The target is a phage integrase SAM-like domain-containing protein from Bacillales.

Target sequence: MELAKGEGKELAHRGTTFADFFEHWIYLVKVNDVKETTFQNYVRTLGIVRNLFQDIQLKDLNDIVVQKKIDEYAKTHSRKTTHEVLRKIKTSLRDAYARGYIANDFARLVKTRGENPPK

Starting nanobody, numbered sequentially along the chain: QVQLVESGGGSVQAGGSLRLSCAASGVTSSIFGMGWFRQAPGKQREFVAAIFLGSGGIYYADSVKGRFTITRDNAKNTMYLQMDSLKPEDTAVYYCNAMIQETPYDTSFYWGQGTQVTVSS

Structure prediction before any mutation:
């Protein structure tokens, strides 16, 4: 619907994709005090999120879906790089939970592939 | 190789208008998004407005909502910032930014040189 698209809609409160939520969330985090390099890192992660999650809806996310997508990413990236990407995704989802956009705080259940289980 | 050229800055009285332009050249990959930041003397650079090309998402800082409008001319790789109802606190150097996705997992960032906007009481 053109009206919804053109009004700077509140994506986090309706049937929005996770990628669109993450895009909006970057601007929540910035609060005009983020350093330029921090901003660049978030935008790089947004690009990754759009590639991995495409049109998956925020309301349909759970730990199983996120784990699957991070495992796909891990096949072609180092453990360290994968962990850094996952960390930002998890931070956005914890914020989504804290703001009531998702019902469960499932992000803590997701782990970087290639991490050894805690002893 | 990618270059951003800003124009349209200047001095105006409070209540006036300016239109900033940012033209991107040398782009061989997808532009993921473009935006405007500003920096007043002694302050940190702050977000003003952004447009993400794939999603069509448009975002404004709270301080400029309703007064500034970001638009894009897809054919020219040019972004505009229409600034209406300007206030002295809008005085700053305005920087254009382009976010270019080089690969599915790699985004490069390009900044213009900045253009001065001065709003007098």
């Amino acid at each position: 619907m053109e009206l919804a698209k053109g009004e700077g809609k509140e994506l986090a409160h309706r049937g929005t994709t996770f990628a669109d939520f993450f895009e909006h969330w970057i601007y929540l985090v910035k609060v005009n005090d983020v350093k330029e390099t921090t901003f660049q890192n978030y935008v790089r992660t947004l690009g990754i999120v759009r590639n991995l999650f495409q049109d998956i809806q925020l309301k349909d996310l759970n730990d199983i879906v996120v784990q699957k997508k991070i495992d796909e990413y891990a096949k072609t990236h180092s453990r360290k790089t994968t962990h850094e990407v996952l960390r930002k995704i998890k931070t956005s989802l914890r914020d989504a939970y804290a703001r009531g956009y998702i019902a469960n705080d499932f992000a803590r259940l997701v782990k970087t592939r290639g991490e050894n289980p805690p002893k | 190789q990618v270059q951003l050229v800003e124009s349209g800055g200047g001095s105006v009285q409070a209540g006036g208008s300016l239109r900033l332009s940012c033209a991107a050249s040398g782009v061989t990959s997808s532009i993921f998004g473009m935006g405007w930041f500003r920096q007043a003397p002694g302050k940190q650079r702050e977000f003003v407005a952004a447009i993400f090309l794939g999603s069509g998402g448009i975002y404004y800082a709270d301080s400029v909502k309703g007064r500034f409008t970001i638009t894009r001319d897809n054919a020219k790789n040019t972004m505009y910032l229409q600034m209406d109802s300007l206030k002295p606190e809008d005085t700053a150097v305005y920087y254009c930014n382009a976010m270019i996705q080089e690969t599915p997992y790699d985004t490069s960032f390009y900044w213009g040189q900045g253009t001065q906007v001065t709003v007098s009481s």

All structures and binding changes here are computed predictions, not measurements.

## Step 1: Positions 32 and 109

With F32Q and F109Q, the nanobody scores far below the starting sequence. In that sequence, F32 in CDR1 packs against target V43, L46, G47 and R50, and F109 in CDR3 against target Q40, V43 and R44. The variant has no reliable pose, possibly because polar amides cover this helical surface poorly.

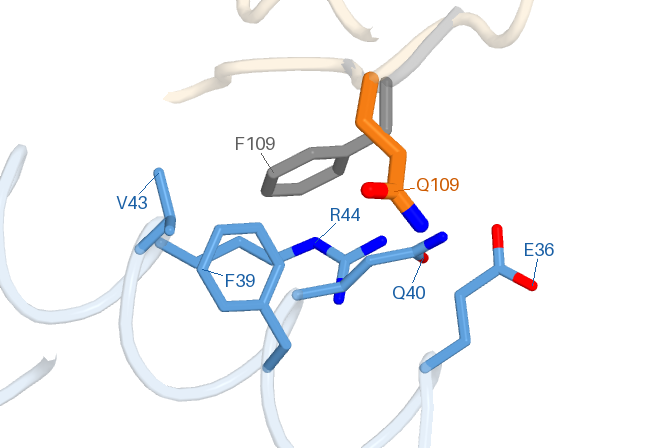
F109Q is overlaid on the earlier pose near target Q40, V43 and R44, with the old side chain gray, the new one orange and target residues blue. In every panel, a dashed line is a polar contact in that particular model; a bond that most other predictions lack is treated as absent in the text.

## Step 2: Positions 55, 105 and 109

S55Q, Y105N and F109T are predicted to be very damaging. They replace a CDR2 serine that hydrogen-bonds to target E23 and two CDR3 rings, including Y105, which lies against target I48, N51, Y73 and H77. No dependable complex emerges to show which loss matters.

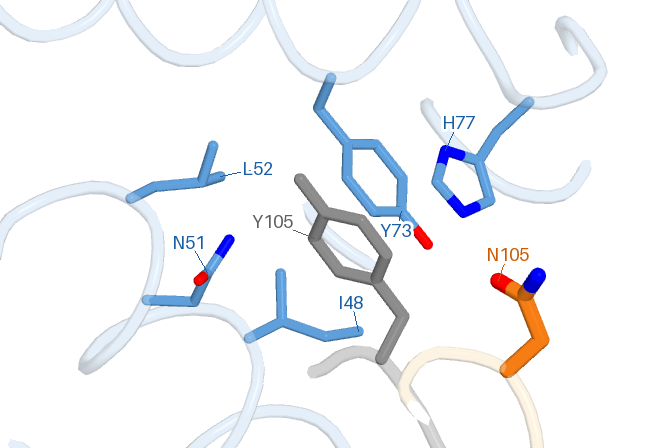
Y105N is overlaid on the earlier pose beside target I48, N51, Y73 and H77.

## Step 3: Positions 52 and 104

The predicted effect of F52W with P104F is strongly negative. Binder F52 in CDR2 sits against target E23, Y27 and L46, while P104 in CDR3 only grazes the target. Added bulk or a loosened loop could be responsible, but the variant's placement is uncertain.

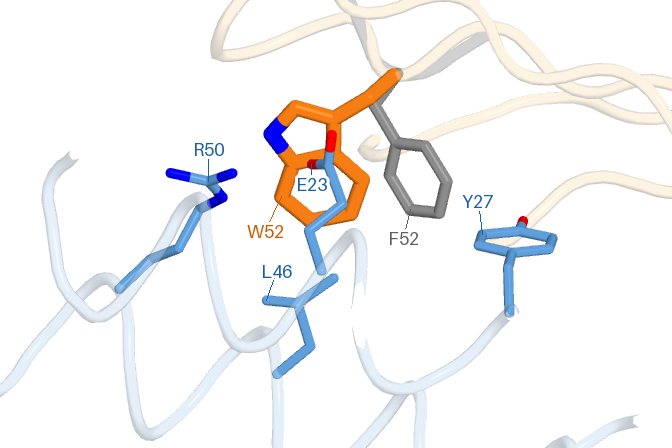
F52W is overlaid on the earlier pose among target E23, Y27, L46 and R50.

## Step 4: Positions 32, 105 and 109

F32Y, Y105R and F109V are expected to hurt considerably. They add a hydroxyl near target L46, bring a charge to the partly hydrophobic patch at target I48 and Y73, and shrink the side chain over target V43. Without a credible pose, these effects remain unresolved.

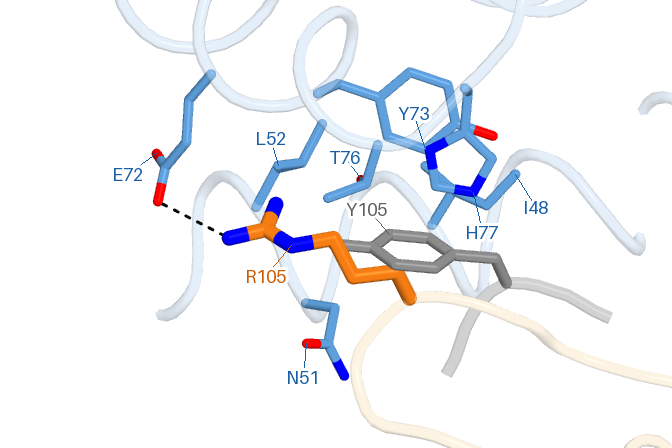
Y105R is shown with target I48, N51, Y73 and H77.

## Step 5: Positions 50 and 52

The A50G and F52Y variant scores far below the start. Both CDR2 positions originally touch target Y27, and the changes remove a methyl group from one and add a hydroxyl to the other. The model cannot place this variant reliably, suggesting that the fit here is sensitive.

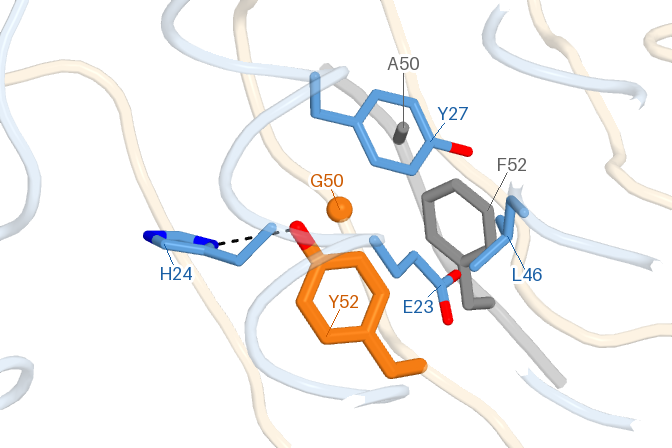
F52Y and A50G are shown near target E23, Y27 and L46.

## Step 6: Positions 59, 105 and 107

Y59H, Y105W and T107Y are predicted to be highly advantageous, and the variant becomes the parent sequence. In CDR2, H59 retains the tyrosine's hydrogen bond to target E23 and its packing on E23, H24 and Y27. The larger W105 keeps the old contacts and also reaches target L52.

Binder T107 had packed on target R44 and hydrogen-bonded to it through its own backbone. Y107 instead covers target G47 and bonds to that residue's backbone, which the lack of a side chain leaves accessible. Binder F52 also gains target V43. Broader aromatic coverage plausibly helps, though the changes share the credit.

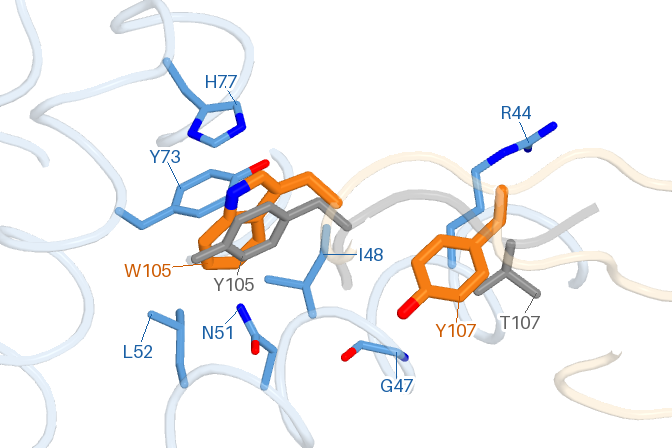
Y105W and T107Y are shown with target R44, G47, I48, L52 and Y73.

## Step 7: Positions 32 and 99

Adding F32W and M99Y has a positive predicted effect, and both carry forward. W32 stays on target L46 and G47 but trades R50 for V43, which Y99 in CDR3 touches as the methionine did. Larger rings may enclose that valine better, offsetting the loss of binder Y107's hydrogen bond.

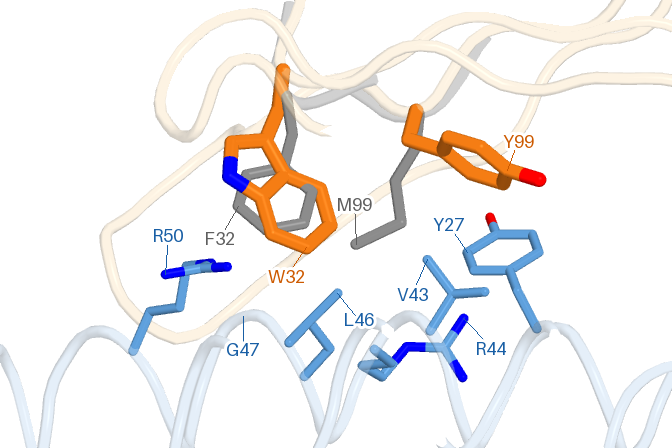
F32W and M99Y are shown around target V43, L46, G47 and R50.

## Step 8: Positions 59 and 104

H59N with P104G scores far below the parent sequence. Asparagine can hydrogen-bond but lacks the ring that rests on target H24 and Y27, and glycine makes CDR3 more flexible. Either could explain why no convincing pose is found.

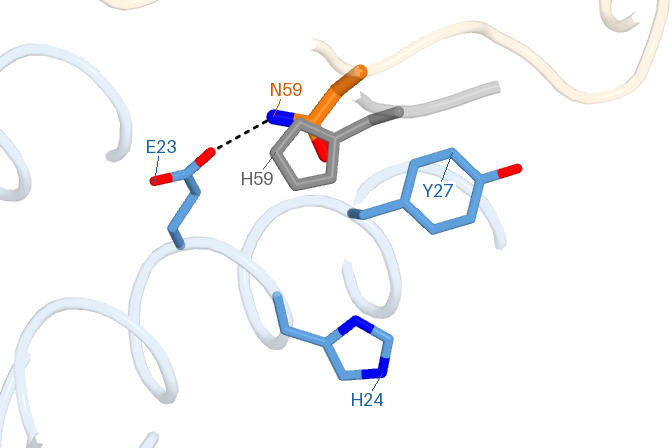
H59N is shown beside target E23, H24 and Y27.

## Step 9: Positions 55, 99 and 109

S55D, Y99W and F109W are expected to hurt badly. Aspartate replaces a hydrogen-bonding partner of target E23 with a like charge, while the tryptophans add bulk near target V43. Repulsion and crowding are only conjectures, since the pose is unreliable.

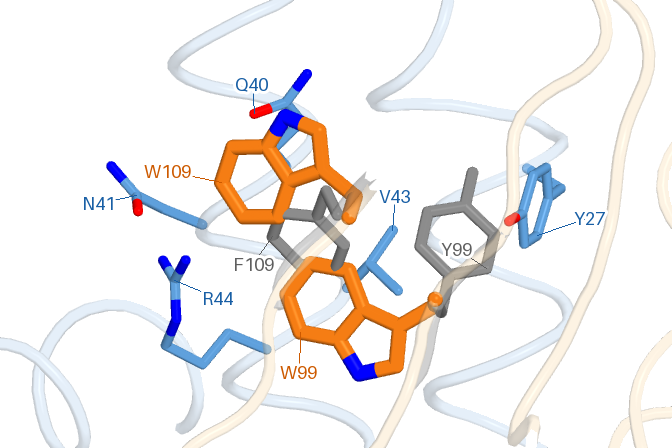
F109W and Y99W are overlaid on the earlier pose near target Q40, V43 and R44.

## Step 10: Positions 99, 105 and 107

Reverting with Y99M, W105Y and Y107T has a large negative predicted effect. M99 still meets target V43, but Y105 misses target I48 and T107 only brushes target R44 and G47. Binder W32 shifts from target V43 to R50, and binder H59 loses target H24. H59 and W32 thus seem insufficient without this group of CDR3 rings.

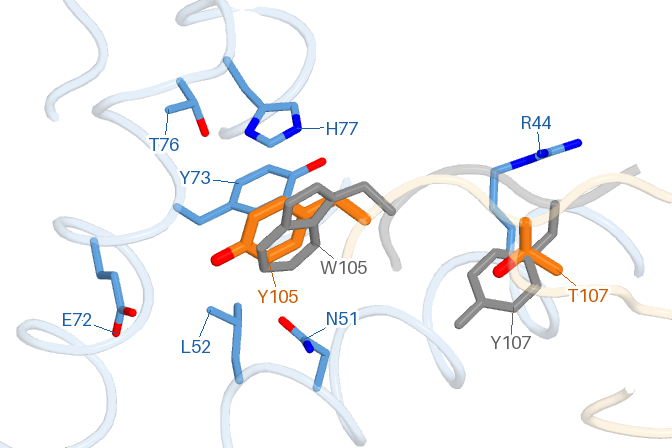
W105Y and Y107T are shown with target R44, N51, L52, Y73 and H77.

## Step 11: Positions 50 and 59

A50I and H59I are predicted to be very damaging. I50 still contacts target Y27, and I59 lies against target H24, Y27 and L28, but histidine's packing and hydrogen bond with target E23 disappear. Extra hydrophobic surface apparently fails to replace that polar contact, although bulk at position 50 may also cost.

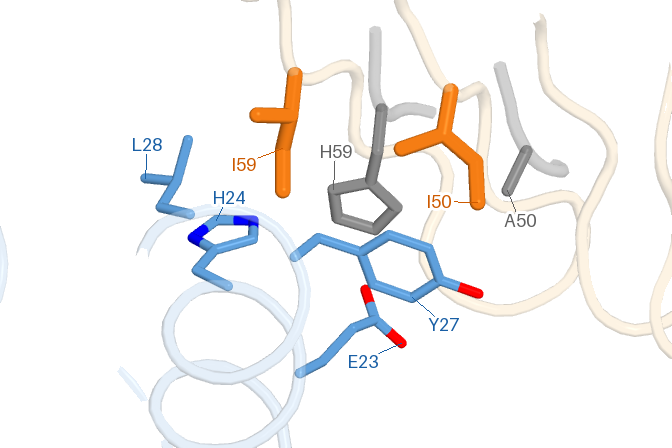
H59I and A50I are shown near target E23, H24, Y27 and L28.

## Step 12: Positions 55, 99 and 107

With S55L, Y99R and Y107E, the design scores far below the parent sequence and has no trustworthy pose. Leucine cannot make serine's hydrogen bond to target E23, and charged groups may be poor substitutes for the rings over target V43 and G47.

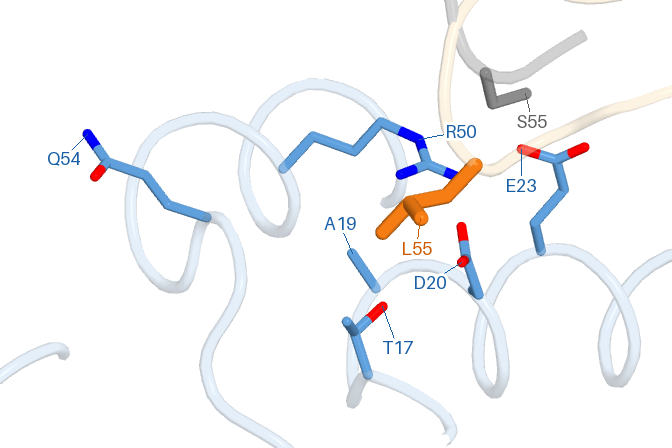
S55L is overlaid on the earlier pose near target D20, E23 and R50.

## Step 13: Positions 32 and 59

The predicted effect of W32L with H59Y is strongly negative. Y59 reproduces histidine's contacts, whereas L32 has no stable hold on the target where tryptophan covered V43, L46 and G47. The lost ring is the likelier cause, and new hydrogen bonds from binder P104 and Y107 to target N51 and G47 do not compensate.

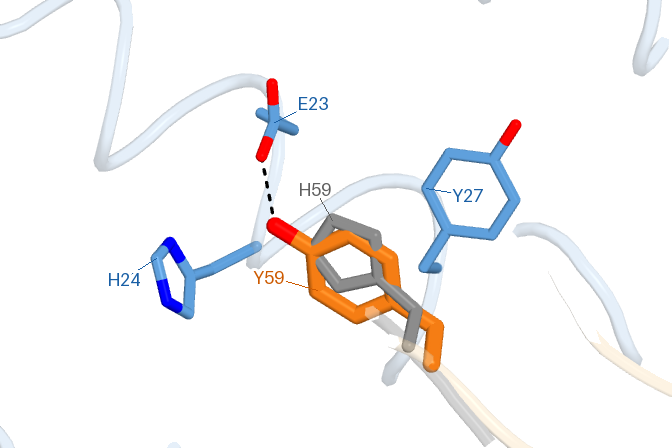
H59Y is shown beside target E23, H24 and Y27.

## Step 14: Positions 52, 107 and 109

F52L, Y107K and F109L are expected to hurt substantially. They remove rings along the target's V43 to G47 stretch, including binder F52, which also reaches target E23 and Y27. The resulting complex is too uncertain to attribute the decline to any one change.

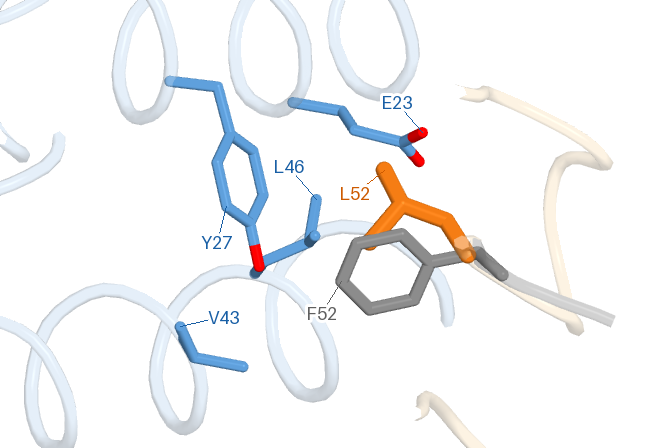
F52L is overlaid on the earlier pose among target E23, Y27, V43 and L46.

## Step 15: Positions 32 and 109

W32F with F109P scores above the parent sequence and replaces it. F32 keeps target L46 and G47 and exchanges V43 for R50. P109 only skims target Q40 and R44, where phenylalanine had packed, but binder Y99 now packs against and hydrogen-bonds to Q40, and framework F37 meets target E36. Proline may shape the loop or make room for Y99, though its effect is not isolated.

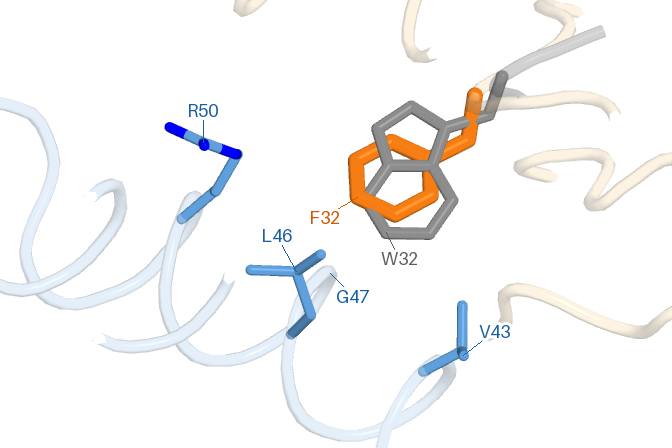
W32F is shown against target V43, L46, G47 and R50.

## Step 16: Positions 97, 104 and 109

N97A, P104S and P109K are predicted to be highly damaging, and no reliable pose results. The original CDR3 residues make only marginal contact with target Q40, N51 and R44. Losing the prolines' rigidity, or placing lysine near positively charged R44, may matter more.

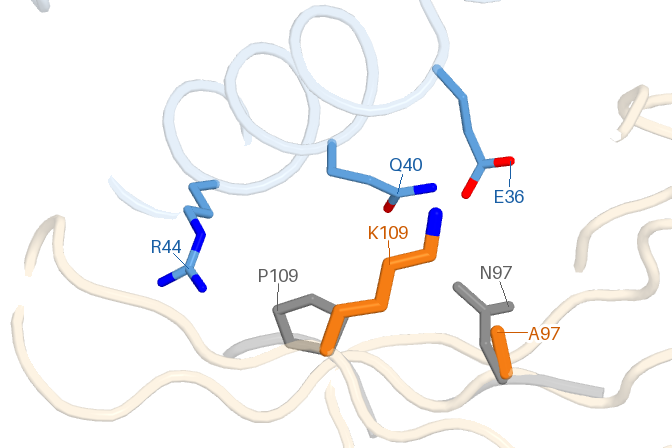
P109K and N97A are overlaid on the earlier pose near target E36, Q40 and R44.

## Step 17: Positions 55 and 59

S55Y with H59M scores far below the parent sequence. Both original residues hydrogen-bond to target E23; tyrosine is much longer than serine, and methionine offers no side-chain donor. Disrupting this pair is a plausible cause, but the pose is too doubtful to confirm it.

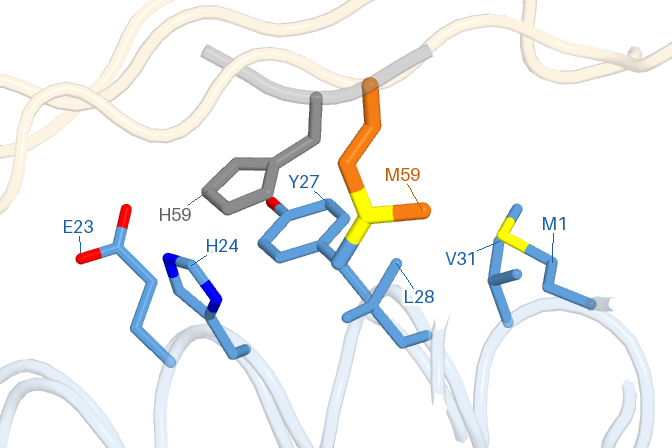
H59M is shown with target E23, H24, Y27 and L28.

## Step 18: Positions 99 and 108

Y99R and S108I have a large negative predicted effect. R99 still touches target V43 and hydrogen-bonds to Q40, now through that residue's backbone too, but loses tyrosine's packing on it. In CDR3, I108 gives up serine's faint contact with target R44. Framework R45 loses its salt bridge to target E36, binder W105 leaves target I48, and binder Y107 loses its bond to target G47, suggesting a wider disturbance.

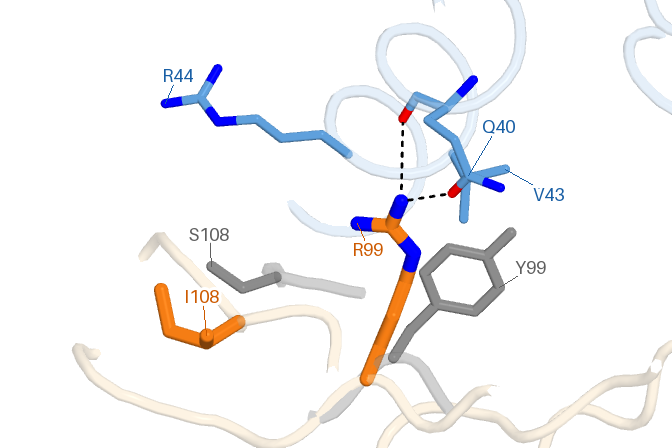
Y99R and S108I are shown near target Q40, V43 and R44.

## Resulting design and target preferences

The best design comes from step 15 and scores far above the start, with a confidently predicted interface. It carries Y59H, M99Y, Y105W, T107Y and F109P.

Final sequence: QVQLVESGGGSVQAGGSLRLSCAASGVTSSIFGMGWFRQAPGKQREFVAAIFLGSGGIHYADSVKGRFTITRDNAKNTMYLQMDSLKPEDTAVYYCNAYIQETPWDYSPYWGQGTQVTVSS

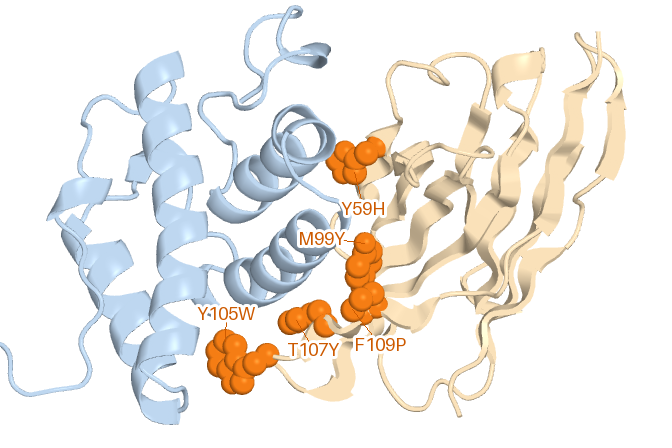
The final complex shows the target in pale blue, the binder in pale orange and side chains that differ from the start as orange spheres.

The predictions favor aromatic side chains across the target's helices: F32 and F52 around target L46, Y99 at target Q40 and V43, W105 against target I48, L52, Y73 and H77, and Y107 over target G47. Target E23 appears to want hydrogen-bond donors, supplied by binder S55 and H59, with a small A50 beside target Y27. Framework F47 also rests on that tyrosine, and binder R45 and D106 form salt bridges with target E36 and R44.

Position 109 needs no aromatic ring when it holds proline. The predictions disfavor variants that replace the other rings with aliphatic or charged residues, remove donors to target E23, or alter binder F52 or P104. Because every step combines changes, these preferences are inferences from groups of changes.